# Editing a nanobody against a Chloroflexota DUF5666 domain

The target is a DUF5666 domain-containing protein from Chloroflexota.

Target sequence: MANSEGPVLLSGGKTVAVAGTAEAIVSASRRVKSVVIIAKSGNTNRVYVGGADVNSATNGGLSAGQSVTIESVEWLDLADIYLNVGFNGEGVDFYAVKA

Starting nanobody, numbered sequentially along the chain: QVQLQESGGGLVQAGGSLRLSCAASERTLSDYTVGWFRQAPGREREFLAQINWNGGDIYYAESVKDRTTISRDNAKNTVYLEMNNLNADDTGIYFCAAKRRNPRRPGILTIYWGQGTQVTVSS

In silico complex, binder last:
Amino acid sequence: MANSEGPVLLSGGKTVAVAGTAEAIVSASRRVKSVVIIAKSGNTNRVYVGGADVNSATNGGLSAGQSVTIESVEWLDLADIYLNVGFNGEGVDFYAVKA
Amino acid sequence: QVQLQESGGGLVQAGGSLRLSCAASERTLSDYTVGWFRQAPGREREFLAQINWNGGDIYYAESVKDRTTISRDNAKNTVYLEMNNLNADDTGIYFCAAKRRNPRRPGILTIYWGQGTQVTVSS
């Protein structure tokens, strides 16, 4: 039985296979109101969150356990969010409110 | 930058259909994800549908997916929204929007909004 009245909470994880090569956090479009992105506790290097060109020069990144919240009033999609990593195979967990 | 112009709004009888057009100038829409939204008086703007650059990734809001079709015509640089079985709750201003989905030209995502076209469903 679907709950058509409340927000649907999404959760997932993403690792980036090759450090230096940005990857989208999801493979398919998913419209959301907000997302909390959390660097995995097992990471040894920073993870960088941004657009398709994100890298270590884009921002200061997230150390293990640190998080960032991304919100949009109108049109946010998880497929617009990219990750890059300082070490192969590191990444994030995320929680989002479905739009 | 891209400029968007919606058309095809107006007065529609309940049970009828609408076909809205979103035409772009200045740039082709082939590098963009295009979406349709609507806003009824006193409500927040509501997502209806989107079509991604490749034309194969289409997503509809659950509330309208059974009666809505989004499509695009590259020759006319235009995206269309068709919606059937209209009722009074479909009355509002309909907006198209375009955002860039080009992983080879990364940067800050910019969303371009049209001015909107009024749809009024009678009865």

All structures and binding changes here were computed by structure prediction, and none was measured in the lab.

## Variant 1

With N52→S, G56→D, K99→R and L109→Y, predicted binding was weaker than for the starting design, which remained the parent. In CDR3, K99 had rested against target W75 and formed a salt bridge with target D80, which L109 also touched. The two CDR2 positions had offered little contact. Arginine keeps the charge, but larger side chains at 99 and 109 may have crowded D80. The variant had no reliable pose in which to check this.

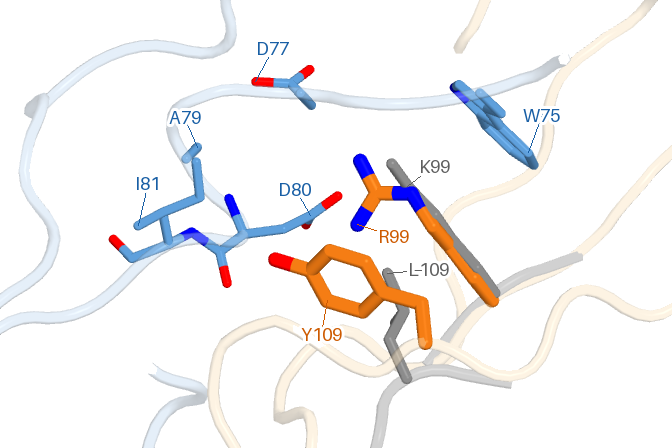
K99→R and L109→Y overlaid on the parent's pose near target W75 and D80, with old side chains gray, new ones orange and target residues blue. Only one of the repeated predictions is pictured each time, with dashes for its possible hydrogen bonds; the description keeps to bonds found in a majority of the models.

## Variant 2

G107→W ranked about level with the parent and was not kept. This CDR3 glycine had only grazed target D53. The tryptophan lay against target V49 and I70, the pose shifted, and binder P106 picked up target G50. An aromatic ring suits those nonpolar strand residues, so the contacts do not explain the lack of gain.

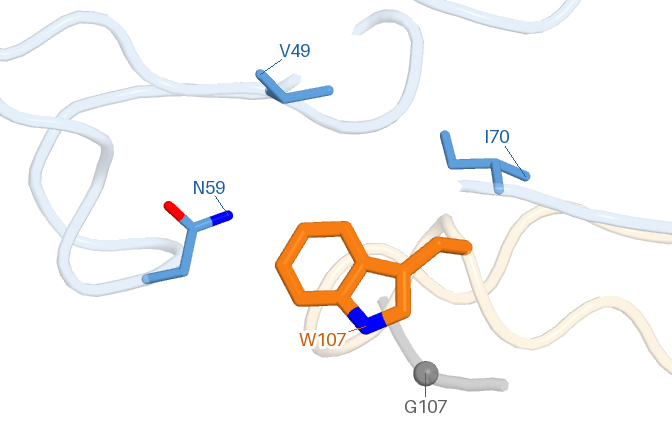
G107→W near target V49, N59 and I70, with the old binder overlaid on the new pose.

## Variant 3

T33→I, G35→Q, P103→Y and L109→P together came out behind in the prediction. In CDR1, T33 had sat against target W75 and G35 had brushed it, while CDR3's L109 had met target D80 and P103 had no consistent partner. No dependable pose emerged. Extra bulk beside W75 or a proline constraining the loop could have been responsible.

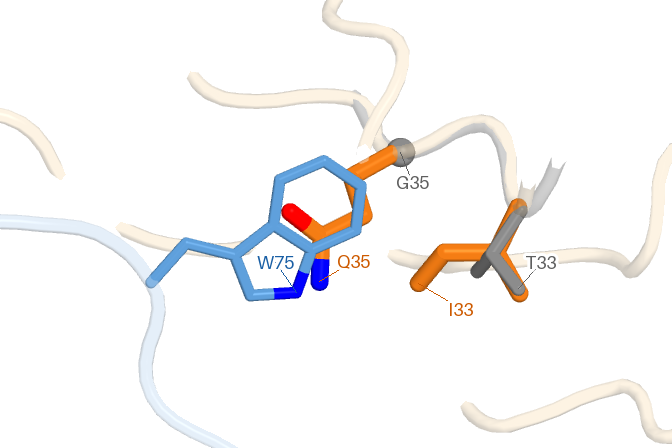
G35→Q and T33→I beside target W75, overlaid on the parent's pose.

## Variant 4

The combination G35→I, R101→Y, P106→H and I111→Y also ranked worse, so the starting design stayed. It removed the salt bridge from CDR3's R101 to target D80 and replaced P106, which had leaned on target D53. It also enlarged residues 35 and 111, both next to target W75. With the binder's placement uncertain, lost charge and crowding could not be told apart.

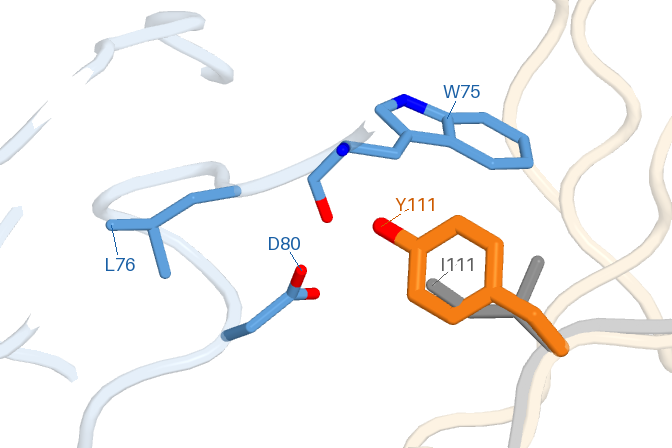
I111→Y overlaid on the parent's pose, with target W75, L76 and D80.

## Variant 5

Q50→N, P103→W, G107→F and L109→F gave stronger predicted binding, and this variant became the parent.

The pose shifted and CDR3 engaged more of the target. Where P103 had made no lasting contact, W103 lay over target G50 and G51 and hydrogen-bonded to the backbone of target D80. Glycines leave the backbone exposed, offering a surface for a flat ring. F107 met the nonpolar target residues V49, V68 and I70, and F109 touched target L76 instead of D80. Binder K99 added packing against D80, while R101 gained packing and a backbone hydrogen bond with target A52.

In CDR2, N50 still touched target W75 but lacked glutamine's hydrogen bonds to it and to target S29. The net gain could not be assigned to any one edit.

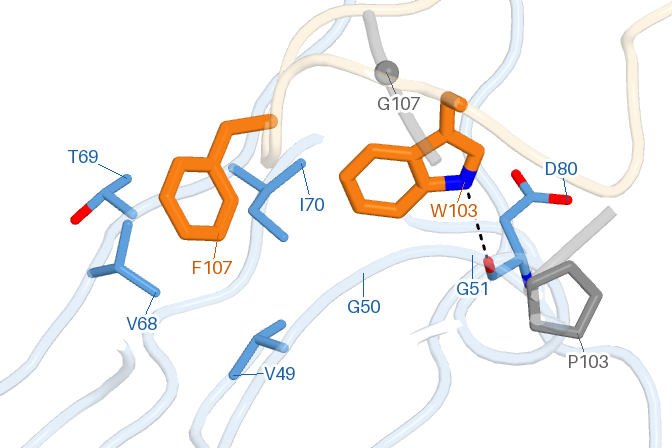
P103→W and G107→F near target V49, G50, G51, V68, I70 and D80, with the old binder overlaid on the new pose.

## Variant 6

Predicted binding was far weaker after K99→R, W103→R, F109→E and I111→G, all in CDR3, and the complex could not be modelled with confidence. The edits took away the ring on target G50 and G51, the ring on target L76, and the isoleucine against target E74 and W75. They also altered the salt-bridge partner of target D80. Glutamate at 109 may additionally have been repelled by this acidic region.

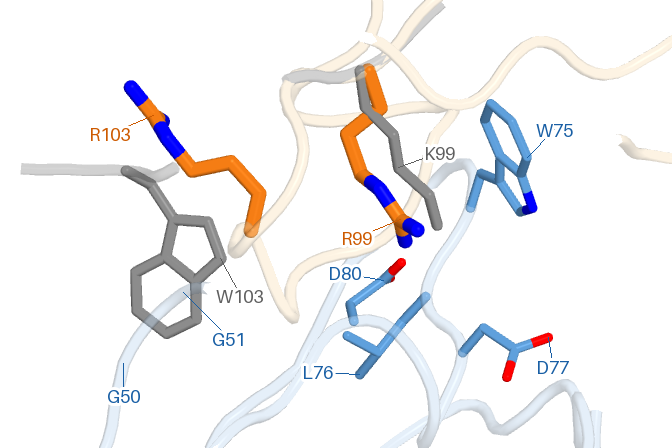
K99→R and W103→R overlaid on the parent's pose, with target G50, G51, W75 and D80.

## Variant 7

On its own, W103→T ranked far worse and left no trustworthy pose. Threonine is probably too small to cover target G50 and G51 while also reaching the backbone of target D80. This single edit showed how heavily the parent's predicted binding depended on that CDR3 tryptophan.

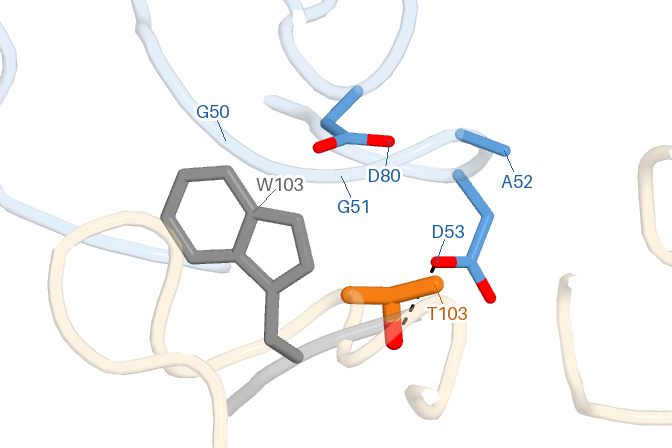
W103→T with target G50, G51, A52, D53 and D80.

## Variant 8

T33→S, G35→D, N50→V and Y59→R fell far behind in the prediction. Binder T33 and N50 had flanked target W75, with G35 at its edge, and CDR2's Y59 had rested on target S29. Trimming residue 33 and placing a charge at 35 plausibly made a poorer pocket for the indole, though no firm pose was available to confirm it.

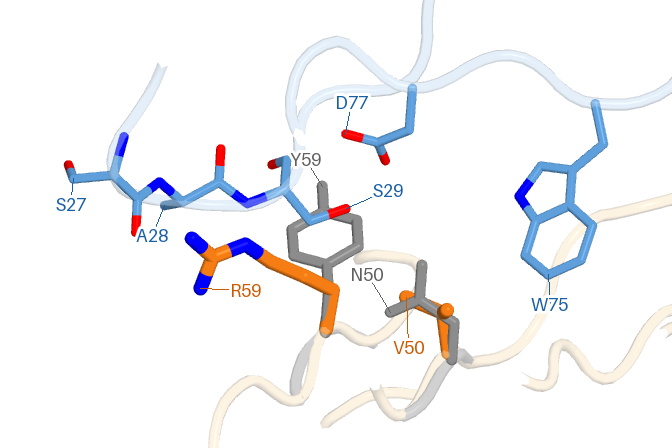
Y59→R and N50→V overlaid on the parent's pose near target S29, W75 and D77.

## Variant 9

W103→Y was expected to reduce affinity sharply, and the parent was retained. Tyrosine is aromatic and can donate a hydrogen bond, yet it gave no convincing pose. The site formed by target G50, G51 and the D80 backbone seemed to need something more specific, perhaps the indole's wider face or the position of its NH.

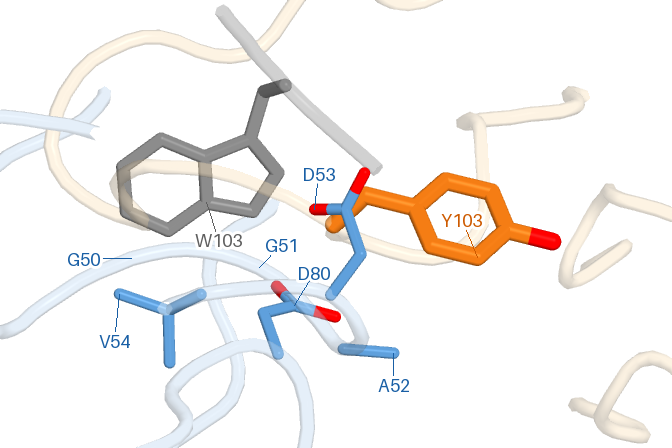
W103→Y overlaid on the parent's pose, with target G50, G51 and D80.

## Variant 10

The reversion N50→Q ranked better and was carried forward. Asparagine at this CDR2 position had only packed against target W75. Glutamine kept that contact and restored hydrogen bonds to W75 and target S29, presumably because its extra methylene brought the amide within reach. Variant 5 had apparently improved in spite of its edit here.

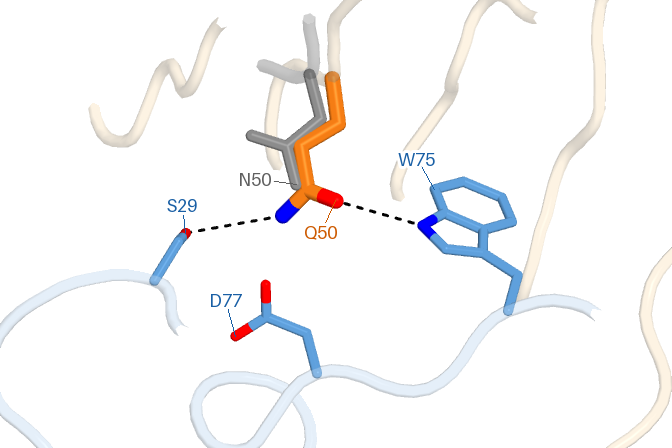
N50→Q with target S29, W75 and D77.

## Variant 11

Another reversion, W103→P, made predicted binding much weaker. In the current parent, the tryptophan touched target G50, G51, I70 and I81, and hydrogen-bonded to the backbones of target G51 and D80. Proline has neither a broad ring face nor an NH to donate. The starting design had accommodated it, but this variant had no credible pose.

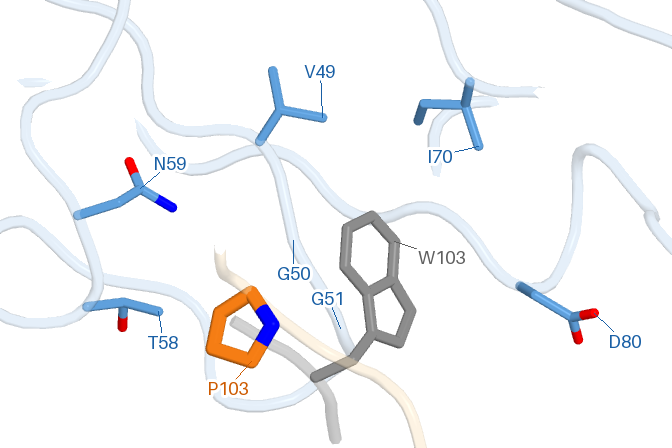
W103→P with target V49, G50, G51, I70 and D80.

## Variant 12

I111→N came out far behind the parent in the prediction. Near the end of CDR3, isoleucine had packed against target E74 and W75. Asparagine is similar in size but polar, so the loss suggested that this side of the indole needed a hydrophobic neighbor. The new contacts could not be established.

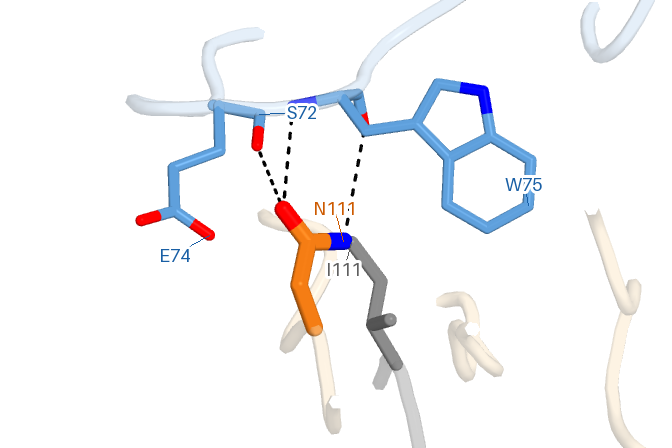
I111→N with target S72, E74 and W75.

## Variant 13

G35→L, R101→K, N102→G and R104→Y ranked much worse and were discarded. In CDR3, R101 had met target A52 through packing and a backbone hydrogen bond, N102 had bonded to the backbone of target D53, and R104 had touched target T58. Glycine at 102 might have loosened this stretch, or leucine at 35 might have crowded target W75. The pose was too uncertain to say.

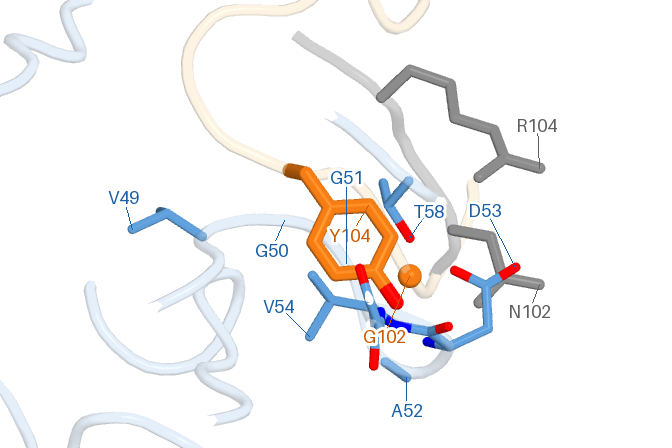
R104→Y and N102→G overlaid on the parent's pose near target A52, D53 and T58.

## Variant 14

A large drop in affinity was predicted for T33→I, G35→D, R101→V and R105→S, with no well-defined pose. Binder R105 had lacked a regular partner, so suspicion fell more on the two edits beside target W75 and on shortening R101 against target A52. The set also made the binder more negative opposite an acidic surface.

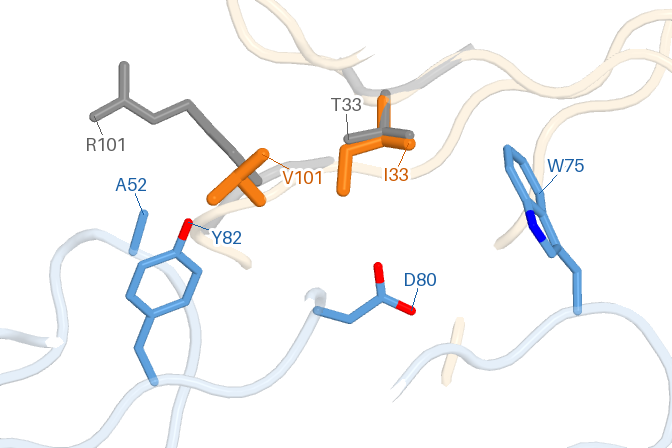
R101→V and T33→I overlaid on the parent's pose, with target A52, W75 and D80.

## Variant 15

Taken alone, T33→I weakened predicted binding and was dropped. This CDR1 residue kept its contact with target W75 and now also touched target D80, while binder K99 lost its packing against D80. The larger nonpolar side chain may have intruded on the lysine's place beside the carboxylate, so the added contact was a poor trade.

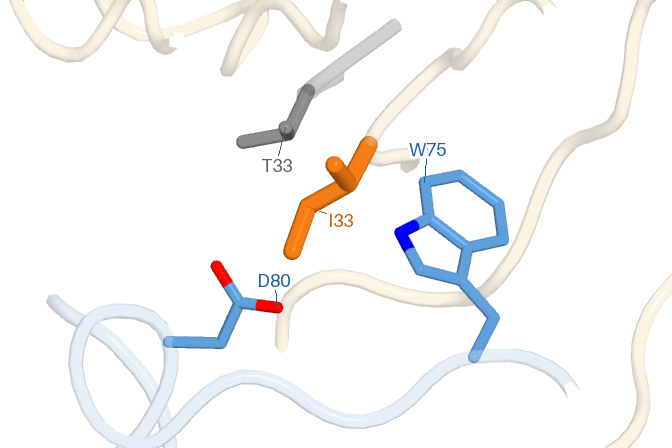
T33→I with target W75 and D80.

## Variant 16

With G35→S, P106→R, F107→P and F109→P, the design ranked far below the parent. Binder P106 had rested on target V68 and F109 on target L76 and D80. In this parent, F107 only skimmed target T69, as G35 did target W75. Removing one proline and adding two probably reshaped CDR3, although the modelling did not settle on a pose.

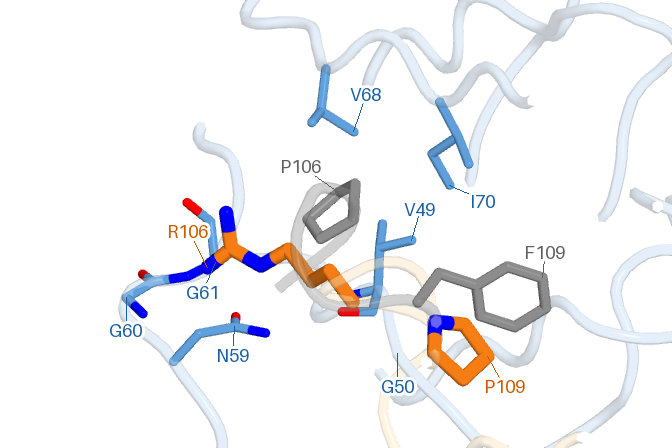
F109→P and P106→R overlaid on the parent's pose near target V49, N59, V68 and I70.

## Variant 17

F109→L was expected to enhance affinity and became the parent. Phenylalanine at this CDR3 position had touched target L76 and D80, whereas leucine touched only D80. Binder W103 gained packing against D80 as well, which suggested that the smaller neighbor let the tryptophan settle more closely.

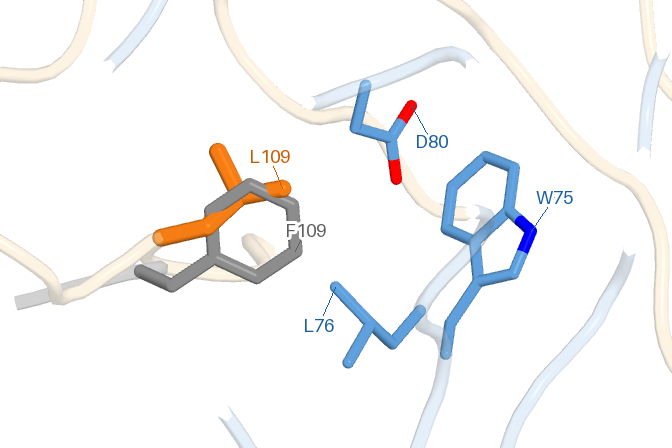
F109→L with target W75, L76 and D80.

## The final design

Variant 17 was the best overall and ranked far better than the start, with a moderately confident predicted interface. After the two retained reversions, it differed from the start only by P103→W and G107→F.

Final sequence: QVQLQESGGGLVQAGGSLRLSCAASERTLSDYTVGWFRQAPGREREFLAQINWNGGDIYYAESVKDRTTISRDNAKNTVYLEMNNLNADDTGIYFCAAKRRNWRRPFILTIYWGQGTQVTVSS

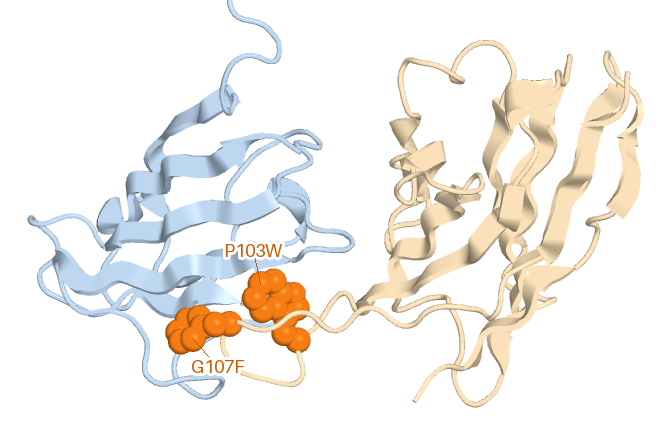
The final complex, with the target pale blue, the binder pale orange and the side chains that differ from the start as orange spheres.

## What this target wants from a binder

The predictions favor a close-fitting pocket around target W75, formed here by binder T33, F37, Q50, A97, K99 and I111. Position 50 did better with glutamine's longer hydrogen-bonding reach, 111 with a hydrophobic side chain, and 33 with threonine than with isoleucine. Beside the pocket, target D80 was served by a salt bridge from K99 and by a leucine at 109.

The predictions also favor tryptophan at binder 103, covering target G50 and G51 and reaching I70, D80 and I81. Even tyrosine could not replace it. Binder F107 lay on target V49 and V68, but its contribution was never isolated, and tryptophan there had brought no gain by itself.

Around these sites, binder R101 and N102 hydrogen-bonded to the target backbone at A52 and D53, and Y59 did so at S29. Framework residues F47 and W113 met target R31 and E74, respectively.

The changes to avoid, on these predictions, are replacing W103, making 111 polar, shortening Q50, and adding bulk at 33 or 109. Substitutions at G35, arginine at 99 and new CDR3 prolines appeared only in combinations that ranked worse, so they are suspect but individually untested.